Designing an antibody against response regulator rcp1

One aspartate stands out on response regulator rcp1, our target. It sits on a helix just beyond an acidic loop, and our starting antibody Fv surrounds it with tyrosine, serine and arginine. All structures and binding outcomes here are computed predictions, not measurements.

Target sequence: MASSTVMLIEDAADDAELISQALADDIPREQILVFADGGAALDYLFCRGDHAGRDPAELPAFILLDLKLPRLSGFDILKEIRGNDITHLIPVTVLSASDDADDVRTAAMLGANSYVHKAGDFARQRDDLARLARYWLDLNIPPPASARH

Starting Fv: VH: EVQLQESGPSLVKPSQTLSLTCSVTGDSVTRDLWSWIRKFPGNKLEYMGYISRRGRADYHPSLKSRISITRDTSKNQHYLQLSSVTTEDTATYYCANRSGAYWGEGTLVTVSA VL: DIVLTQSPATLSVTPGDSVSLSCRASQSIFDSLHWYQQKSHESPRLLIKYATELESGIPSRFSGSGSGTDFTLSINSVETEDFGMYFCQQSFGTQRTFGGGTKLEIK

Predicted structure:
């Protein structure tokens, strides 16, 4: 299986669609896993509930994570991802409308790999997300798929 | 030097909309993040929300249904509107930049019939 | 929201005393804690940012320490202009919150 999935955690359906369209030139739509609920995203990653049969070694190539989510904040989700032995190395980019330096600081302290602002203009967002996808998929050297301890 | 000044009515009736203006001098309203904070009787401080450099506002969830923070870049001002006020909204209202380095003098708003 | 608990509520001291004010967070906020002073009829004044960083123009008798959940503001040799309210505030969560305050008053 040479294809890579990308996880998008975004509760606003309009934003999720725009982000998916912006990624479409670099990532086939069927490889973009969209979760509107942070708990559901964690269930997928941790192989819980409806995802109990999923292969835990088949992880997203990277995660796009919004901060403002209804039940669990993006910071809560990031903390959970980094605290789990299977998921703690997945690249996570916070993709957020917040330009508050303290949100950037918190994301970094919780182990986000990068922080990207949502662009207000679709053409700009498409360009930004194309750069991001090509970085994670083409340029970045990911860590080994798993390390047993 | 950055200076902020709040202005608006000191008395508002219940169910009306509280409207305040923050005038910014010494910096452009588009180059920083600008917040509204209020201090209740009894010295309790509450962060109400802010407007970003890009003009997007973010609000405390408890206020989201009745708060609006906007700006006018030509006047170098940002604004607070709080609808459907009650006596529990009586407080001193401050504008500040997000880092807290610059604060306005504050304006007491009393909500009373 | 992240709750900040300040203690004591009131601290009565004589000028020249050294004091410590406590702020405890309901979860780890790393170093994302800030200290403000507010005197009667004045706006809050930032003293310390990111737990330990003294704000420009603040006298060196003020210092901050701590990380994680437990933070301290120290005033070495209290001066008469230091009496007033002290608040801690966190910028770690998606919602910024303030502590309930400590009143520093003359004995």
């Amino acid at each position: 299986m040479a294809s890579s999935t990308v996880m998008l955690i975004e509760d606003a359906a309009d934003d999720a669609e725009l982000i998916s369209q912006a990624l479409a030139d670099d990532i086939p739509r069927e490889q973009i896993l969209v979760f509107a609920d942070g708990g559901a995203a964690l269930d997928y990653l941790f192989c819980r509930g409806d995802h109990a049969g999923r292969d835990p070694a088949e992880l997203p190539a990277f995660i796009l994570l919004d901060l403002k989510l209804p039940r669990l904040s993006g910071f809560d989700i990031l903390k959970e991802i980094r605290g789990n032995d299977i998921t703690h190395l997945i690249p996570v980019t916070v993709l957020s409308a917040s330009d508050d330096a303290d949100d950037v600081r918190t994301a970094a302290m919780l182990g986000a790999n990068s922080y990207v602002h949502k662009a207000g203009d679709f053409a700009r967002q498409r360009d930004d997300l194309a750069r991001l996808a090509r970085y994670w998929l083409d340029l970045n050297i990911p860590p080994p798929a798993s390390a047993r301890h | 030097e950055v200076q902020l000044q709040e202005s608006g009515p000191s008395l508002v009736k219940p169910s009306q909309t509280l409207s305040l203006t923050c005038s910014v001098t010494g910096d452009s309203v588009t180059r920083d993040l600008w917040s509204w904070i209020r201090k209740f009787p009894g010295n309790k401080l509450e962060y109400m929300g802010y407007i970003s450099r890009r003009g997007r506002a973010d609000y405390h969830p408890s206020l989201k249904s009745r708060i609006s923070i906007t700006r006018d870049t030509s006047k170098n001002q940002h604004y607070l509107q709080l609808s459907s006020v009650t006596t529990e909204d009586t407080a001193t209202y401050y504008c500040a930049n997000r880092s807290g380095a610059y604060w306005g003098e504050g304006t007491l708003v009393t909500v009373s019939a | 929201d992240i709750v900040l608990t300040q203690s004591p509520a009131t601290l009565s001291v004589t000028p020249g005393d050294s004091v410590s004010l406590s702020c405890r967070a309901s979860q780890s906020i790393f170093d994302s804690l800030h200290w403000y002073q507010q005197k009667s009829h004045e706006s809050p004044r930032l003293l310390i940012k990111y737990a330990t960083e003294l704000e420009s123009g603040i006298p060196s008798r003020f210092s901050g320490s701590g990380s994680g959940t437990d933070f301290t503001l120290s005033i070495n040799s209290v001066e008469t202009e230091d009496f007033g309210m002290y608040f801690c505030q966190q910028s770690f969560g998606t919602q910024r919150t303030f502590g309930g305050g400590t009143k520093l008053e003359i004995k």

That aspartate is D102. Binder residues carry HC for heavy chain or LC for light chain, and unprefixed residues are the target's. Numbering is sequential along each chain. Each round tests a mutation on the incumbent, the best design so far.

Round 1. How does HC L33K compare with the incumbent in affinity? Prediction: it falls far short. The CDR-H1 leucine rests against D99 and D100, whereas the lysine variant cannot be placed reliably on the target. A positive charge looks attractive beside aspartates, but leucine's compact, branched shape may matter more here.

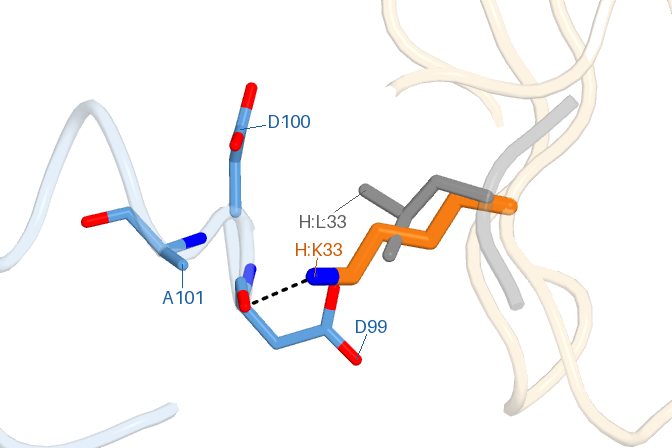
HC L33K near target D99, D100 and A101, with the old side chain gray, the new one orange and target residues blue. Here and below, any dashes link polar atoms that lie close in one sampled model; a bond that most other predictions lack is treated as absent in the text.

Round 2. How would LC F30I change engagement with the target? Prediction: it weakens engagement greatly. This CDR-L1 phenylalanine lies against M109 on a target helix, and with isoleucine no dependable binding arrangement emerges. Methionine often pairs well with aromatic rings, so hydrophobicity alone may not suffice.

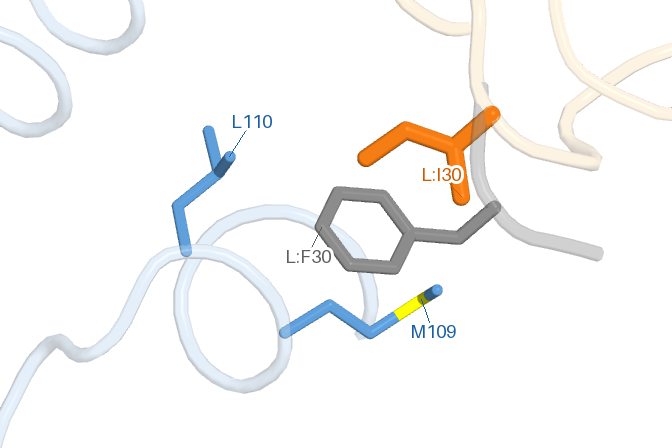
LC F30I beside target M109 and L110.

Round 3. Would you expect HC R98W to destabilise the complex? Prediction: yes, it is likely to do so severely. The CDR-H3 arginine presses against D100 and forms a salt bridge with it. Tryptophan leaves the docking uncertain, plausibly because a bulky, neutral ring cannot replace that charge pairing.

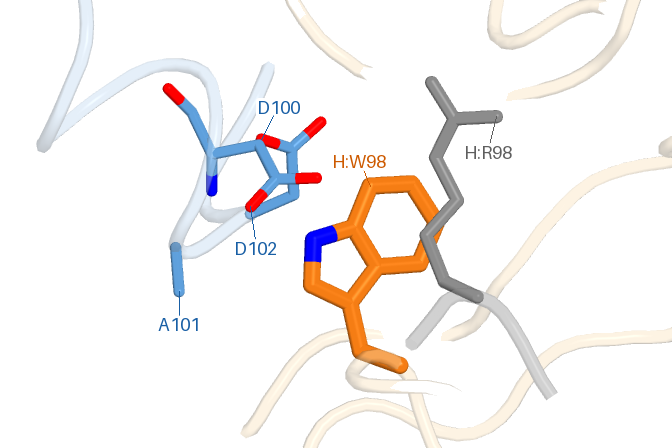
HC R98W beside target D100, A101 and D102.

Round 4. Is HC R54N an upgrade? Prediction: yes, an upgrade. In CDR-H2, the arginine hydrogen-bonds to the backbone of K118, while asparagine only grazes D99. The hydrogen bond from HC Y50 to S98 also disappears, so the contacts do not explain the gain. HC R54N is carried forward.

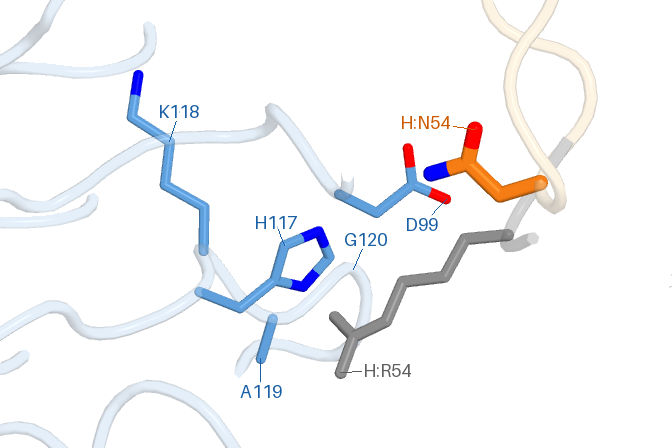
HC R54N with target D99 and H117 through G120.

Round 5. Where does LC S32R stand against the incumbent in affinity? Prediction: it stands far below. The CDR-L1 serine just brushes R105 and M109, and the arginine variant finds no convincing fit. Crowding or repulsion from R105 could contribute, as could the loss of serine itself.

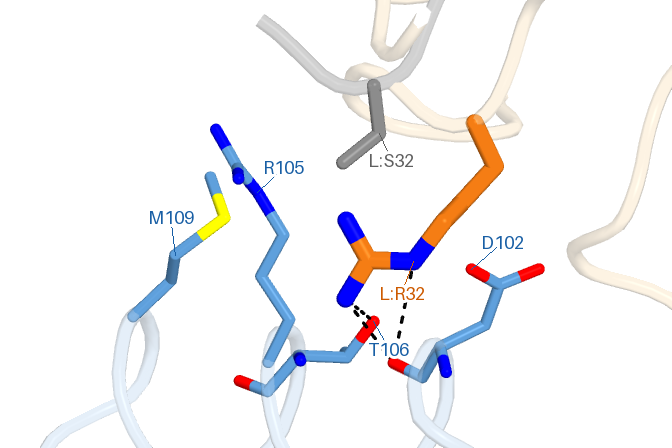
LC S32R with target D102, R105, T106 and M109.

Round 6. What would HC S52T do to engagement? Prediction: it weakens engagement sharply. This CDR-H2 serine makes only glancing contact with D99, yet threonine leaves the binder without a reliable placement. Perhaps the extra methyl group disturbs the loop, though the contacts cannot settle this.

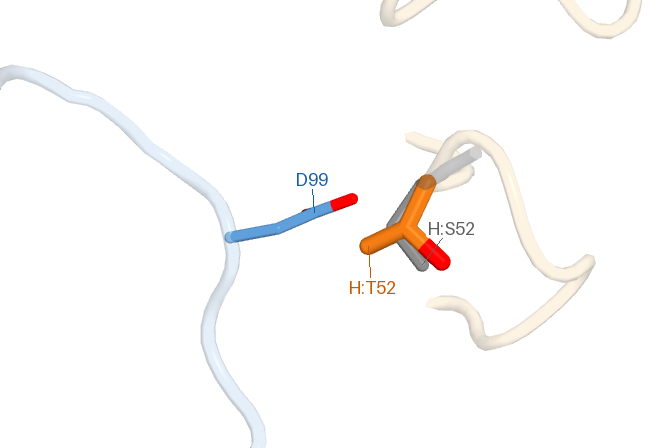
HC S52T near target D99, with the variant laid onto the earlier design's pose.

Round 7. Should we expect LC F30L to destabilise the complex? Prediction: yes, the complex is likely much less stable. The phenylalanine contact with M109 gives way to an uncertain binding arrangement. Leucine branches differently from isoleucine but fares similarly, which suggests that the missing ring is the shared problem.

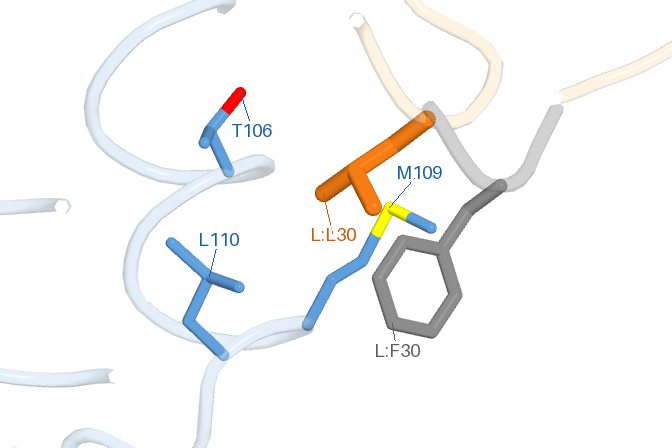
LC F30L beside target T106, M109 and L110.

Round 8. Is LC S32I an upgrade? Prediction: no, a downgrade. Where serine skims R105 and M109, isoleucine packs against D102 and R105. LC F30 also reaches L110, and LC H34 gains a hydrogen bond to D102. However, the backbones of HC R53 and LC F92 lose their hydrogen bonds to D99 and T106 respectively, and LC T94 leaves F75. Local gains seem to cost the wider fit.

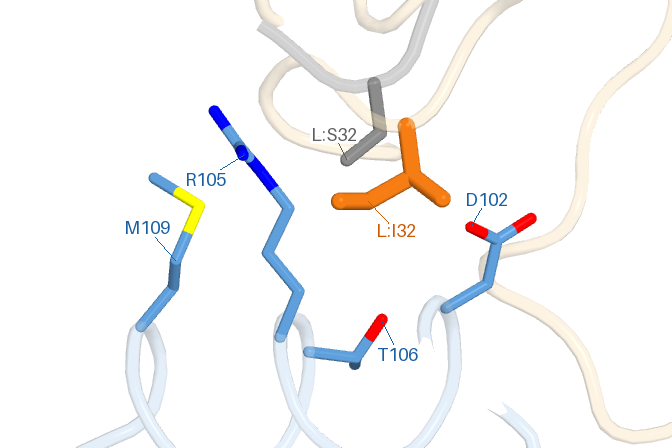
LC S32I with target D102, R105, T106 and M109.

Round 9. How does the affinity of HC D58E compare with the incumbent's? Prediction: it falls short by a wide margin. The CDR-H2 aspartate forms a salt bridge with K68, but the glutamate variant has no trustworthy docking. The charge is unchanged, so the extra length probably suits this position poorly.

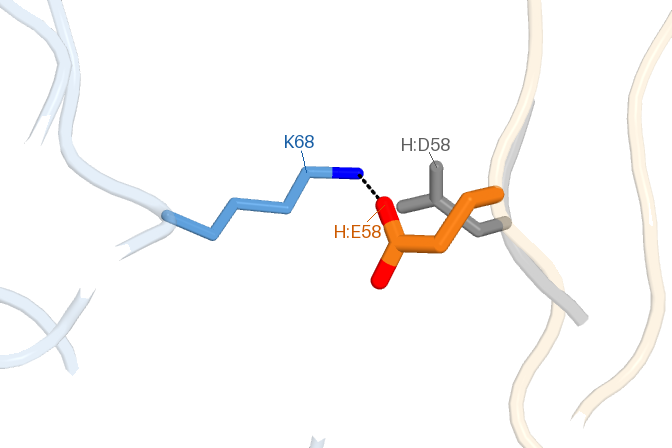
HC D58E beside target K68.

Round 10. How would LC T94I change engagement? Prediction: it strengthens engagement. In CDR-L3, threonine rests on F75. Isoleucine keeps that contact and extends to L67, K68 and S73. It retains threonine's branching while replacing the hydroxyl with a larger nonpolar group, which likely suits this partly hydrophobic patch. LC T94I joins HC R54N in the incumbent.

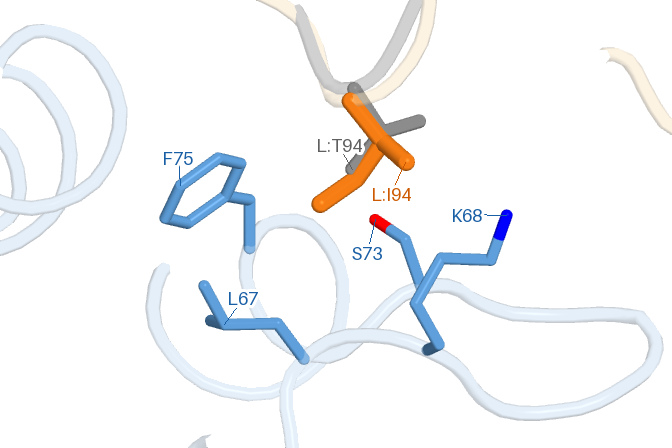
LC T94I with target L67, K68, S73 and F75.

Round 11. Would you expect LC F30I to destabilise this new incumbent's complex? Prediction: yes, it is likely destabilised a great deal. Isoleucine contacts M109, as phenylalanine does, but the backbone of LC F92 loses its hydrogen bond to T106. The ring may therefore help seat the neighbouring loop on the helix.

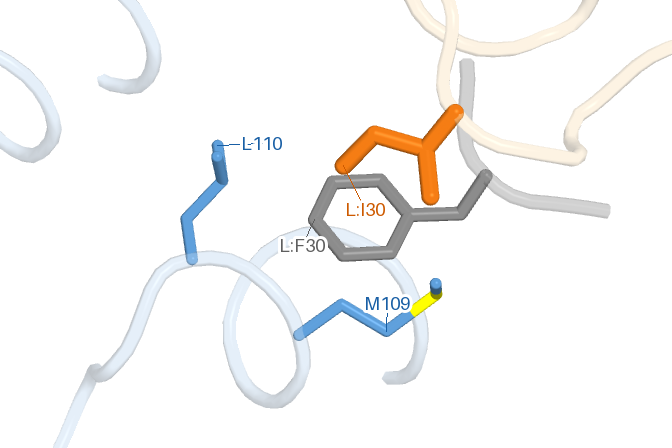
LC F30I beside target M109 and L110.

Round 12. Does LC G93A count as an upgrade? Prediction: no, it is a downgrade. The CDR-L3 glycine lightly touches F75 and D103. Alanine keeps no consistent target contact, and its neighbour LC I94 loses touch with S73. Glycine may allow a backbone shape that presents the isoleucine well.

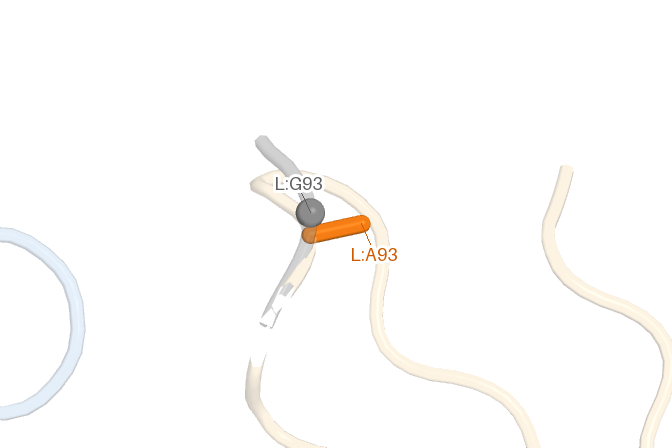
LC G93A, with no target residue close enough to be drawn.

Round 13. How does HC R53H compare with the incumbent in affinity? Prediction: it matches closely. The CDR-H2 arginine bonds to D99 through its own backbone, hydrogen-bonds to that residue's backbone and forms a salt bridge with it. Histidine keeps the bond from its own backbone and offers a side-chain hydrogen bond to D99. The salt bridge thus appears dispensable, although the incumbent retains arginine.

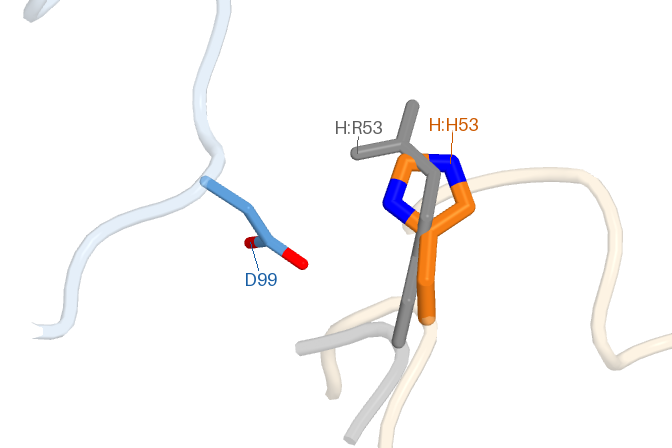
HC R53H beside target D99.

Round 14. How would LC S32A alter engagement? Prediction: it weakens engagement greatly. Serine's faint contacts with R105 and M109 give way to no lasting contact, which hardly explains so large a loss. Since arginine, isoleucine and alanine all do worse, bulk cannot be the whole story. The hydroxyl may help organise the binder's own loop.

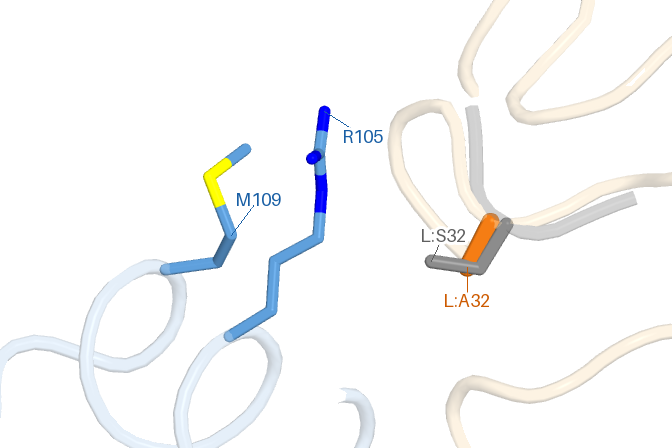
LC S32A near target R105 and M109.

The best design overall combines HC R54N with LC T94I. It is predicted to bind far better than the starting Fv, with moderate confidence in the modelled interface.

Final Fv: VH: EVQLQESGPSLVKPSQTLSLTCSVTGDSVTRDLWSWIRKFPGNKLEYMGYISRNGRADYHPSLKSRISITRDTSKNQHYLQLSSVTTEDTATYYCANRSGAYWGEGTLVTVSA VL: DIVLTQSPATLSVTPGDSVSLSCRASQSIFDSLHWYQQKSHESPRLLIKYATELESGIPSRFSGSGSGTDFTLSINSVETEDFGMYFCQQSFGIQRTFGGGTKLEIK

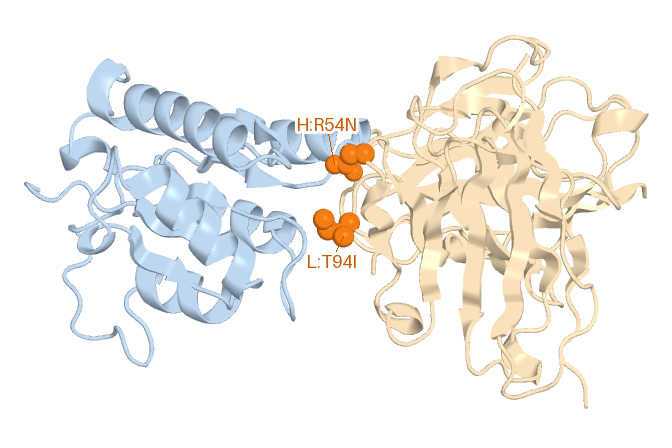
The final complex, with the target pale blue, the binder pale orange and the side chains that differ from the start as orange spheres.

So what does this target want from a binder? The predictions favor matched charges: HC R98 at D100, LC R96 at D100 and D102, LC D31 at R105, and the short acidic HC D58 at K68. LC Y50 and LC S91 supply hydrogen bonds to D102, while D99 accepts either arginine or histidine at HC 53. Next door, at HC 54, asparagine is preferred to arginine.

For packing, the predictions favor leucine at HC 33 against the acidic loop, aromatic rings at LC 30 and LC 92 against M109 and L110, and isoleucine at LC 94 by L67 and F75. They argue against lysine at HC 33, tryptophan at HC 98, glutamate at HC 58 and branched aliphatic replacements for LC F30. They also favor keeping HC S52, LC S32 and LC G93, small residues that scarcely meet the target yet tolerate none of the substitutions tried.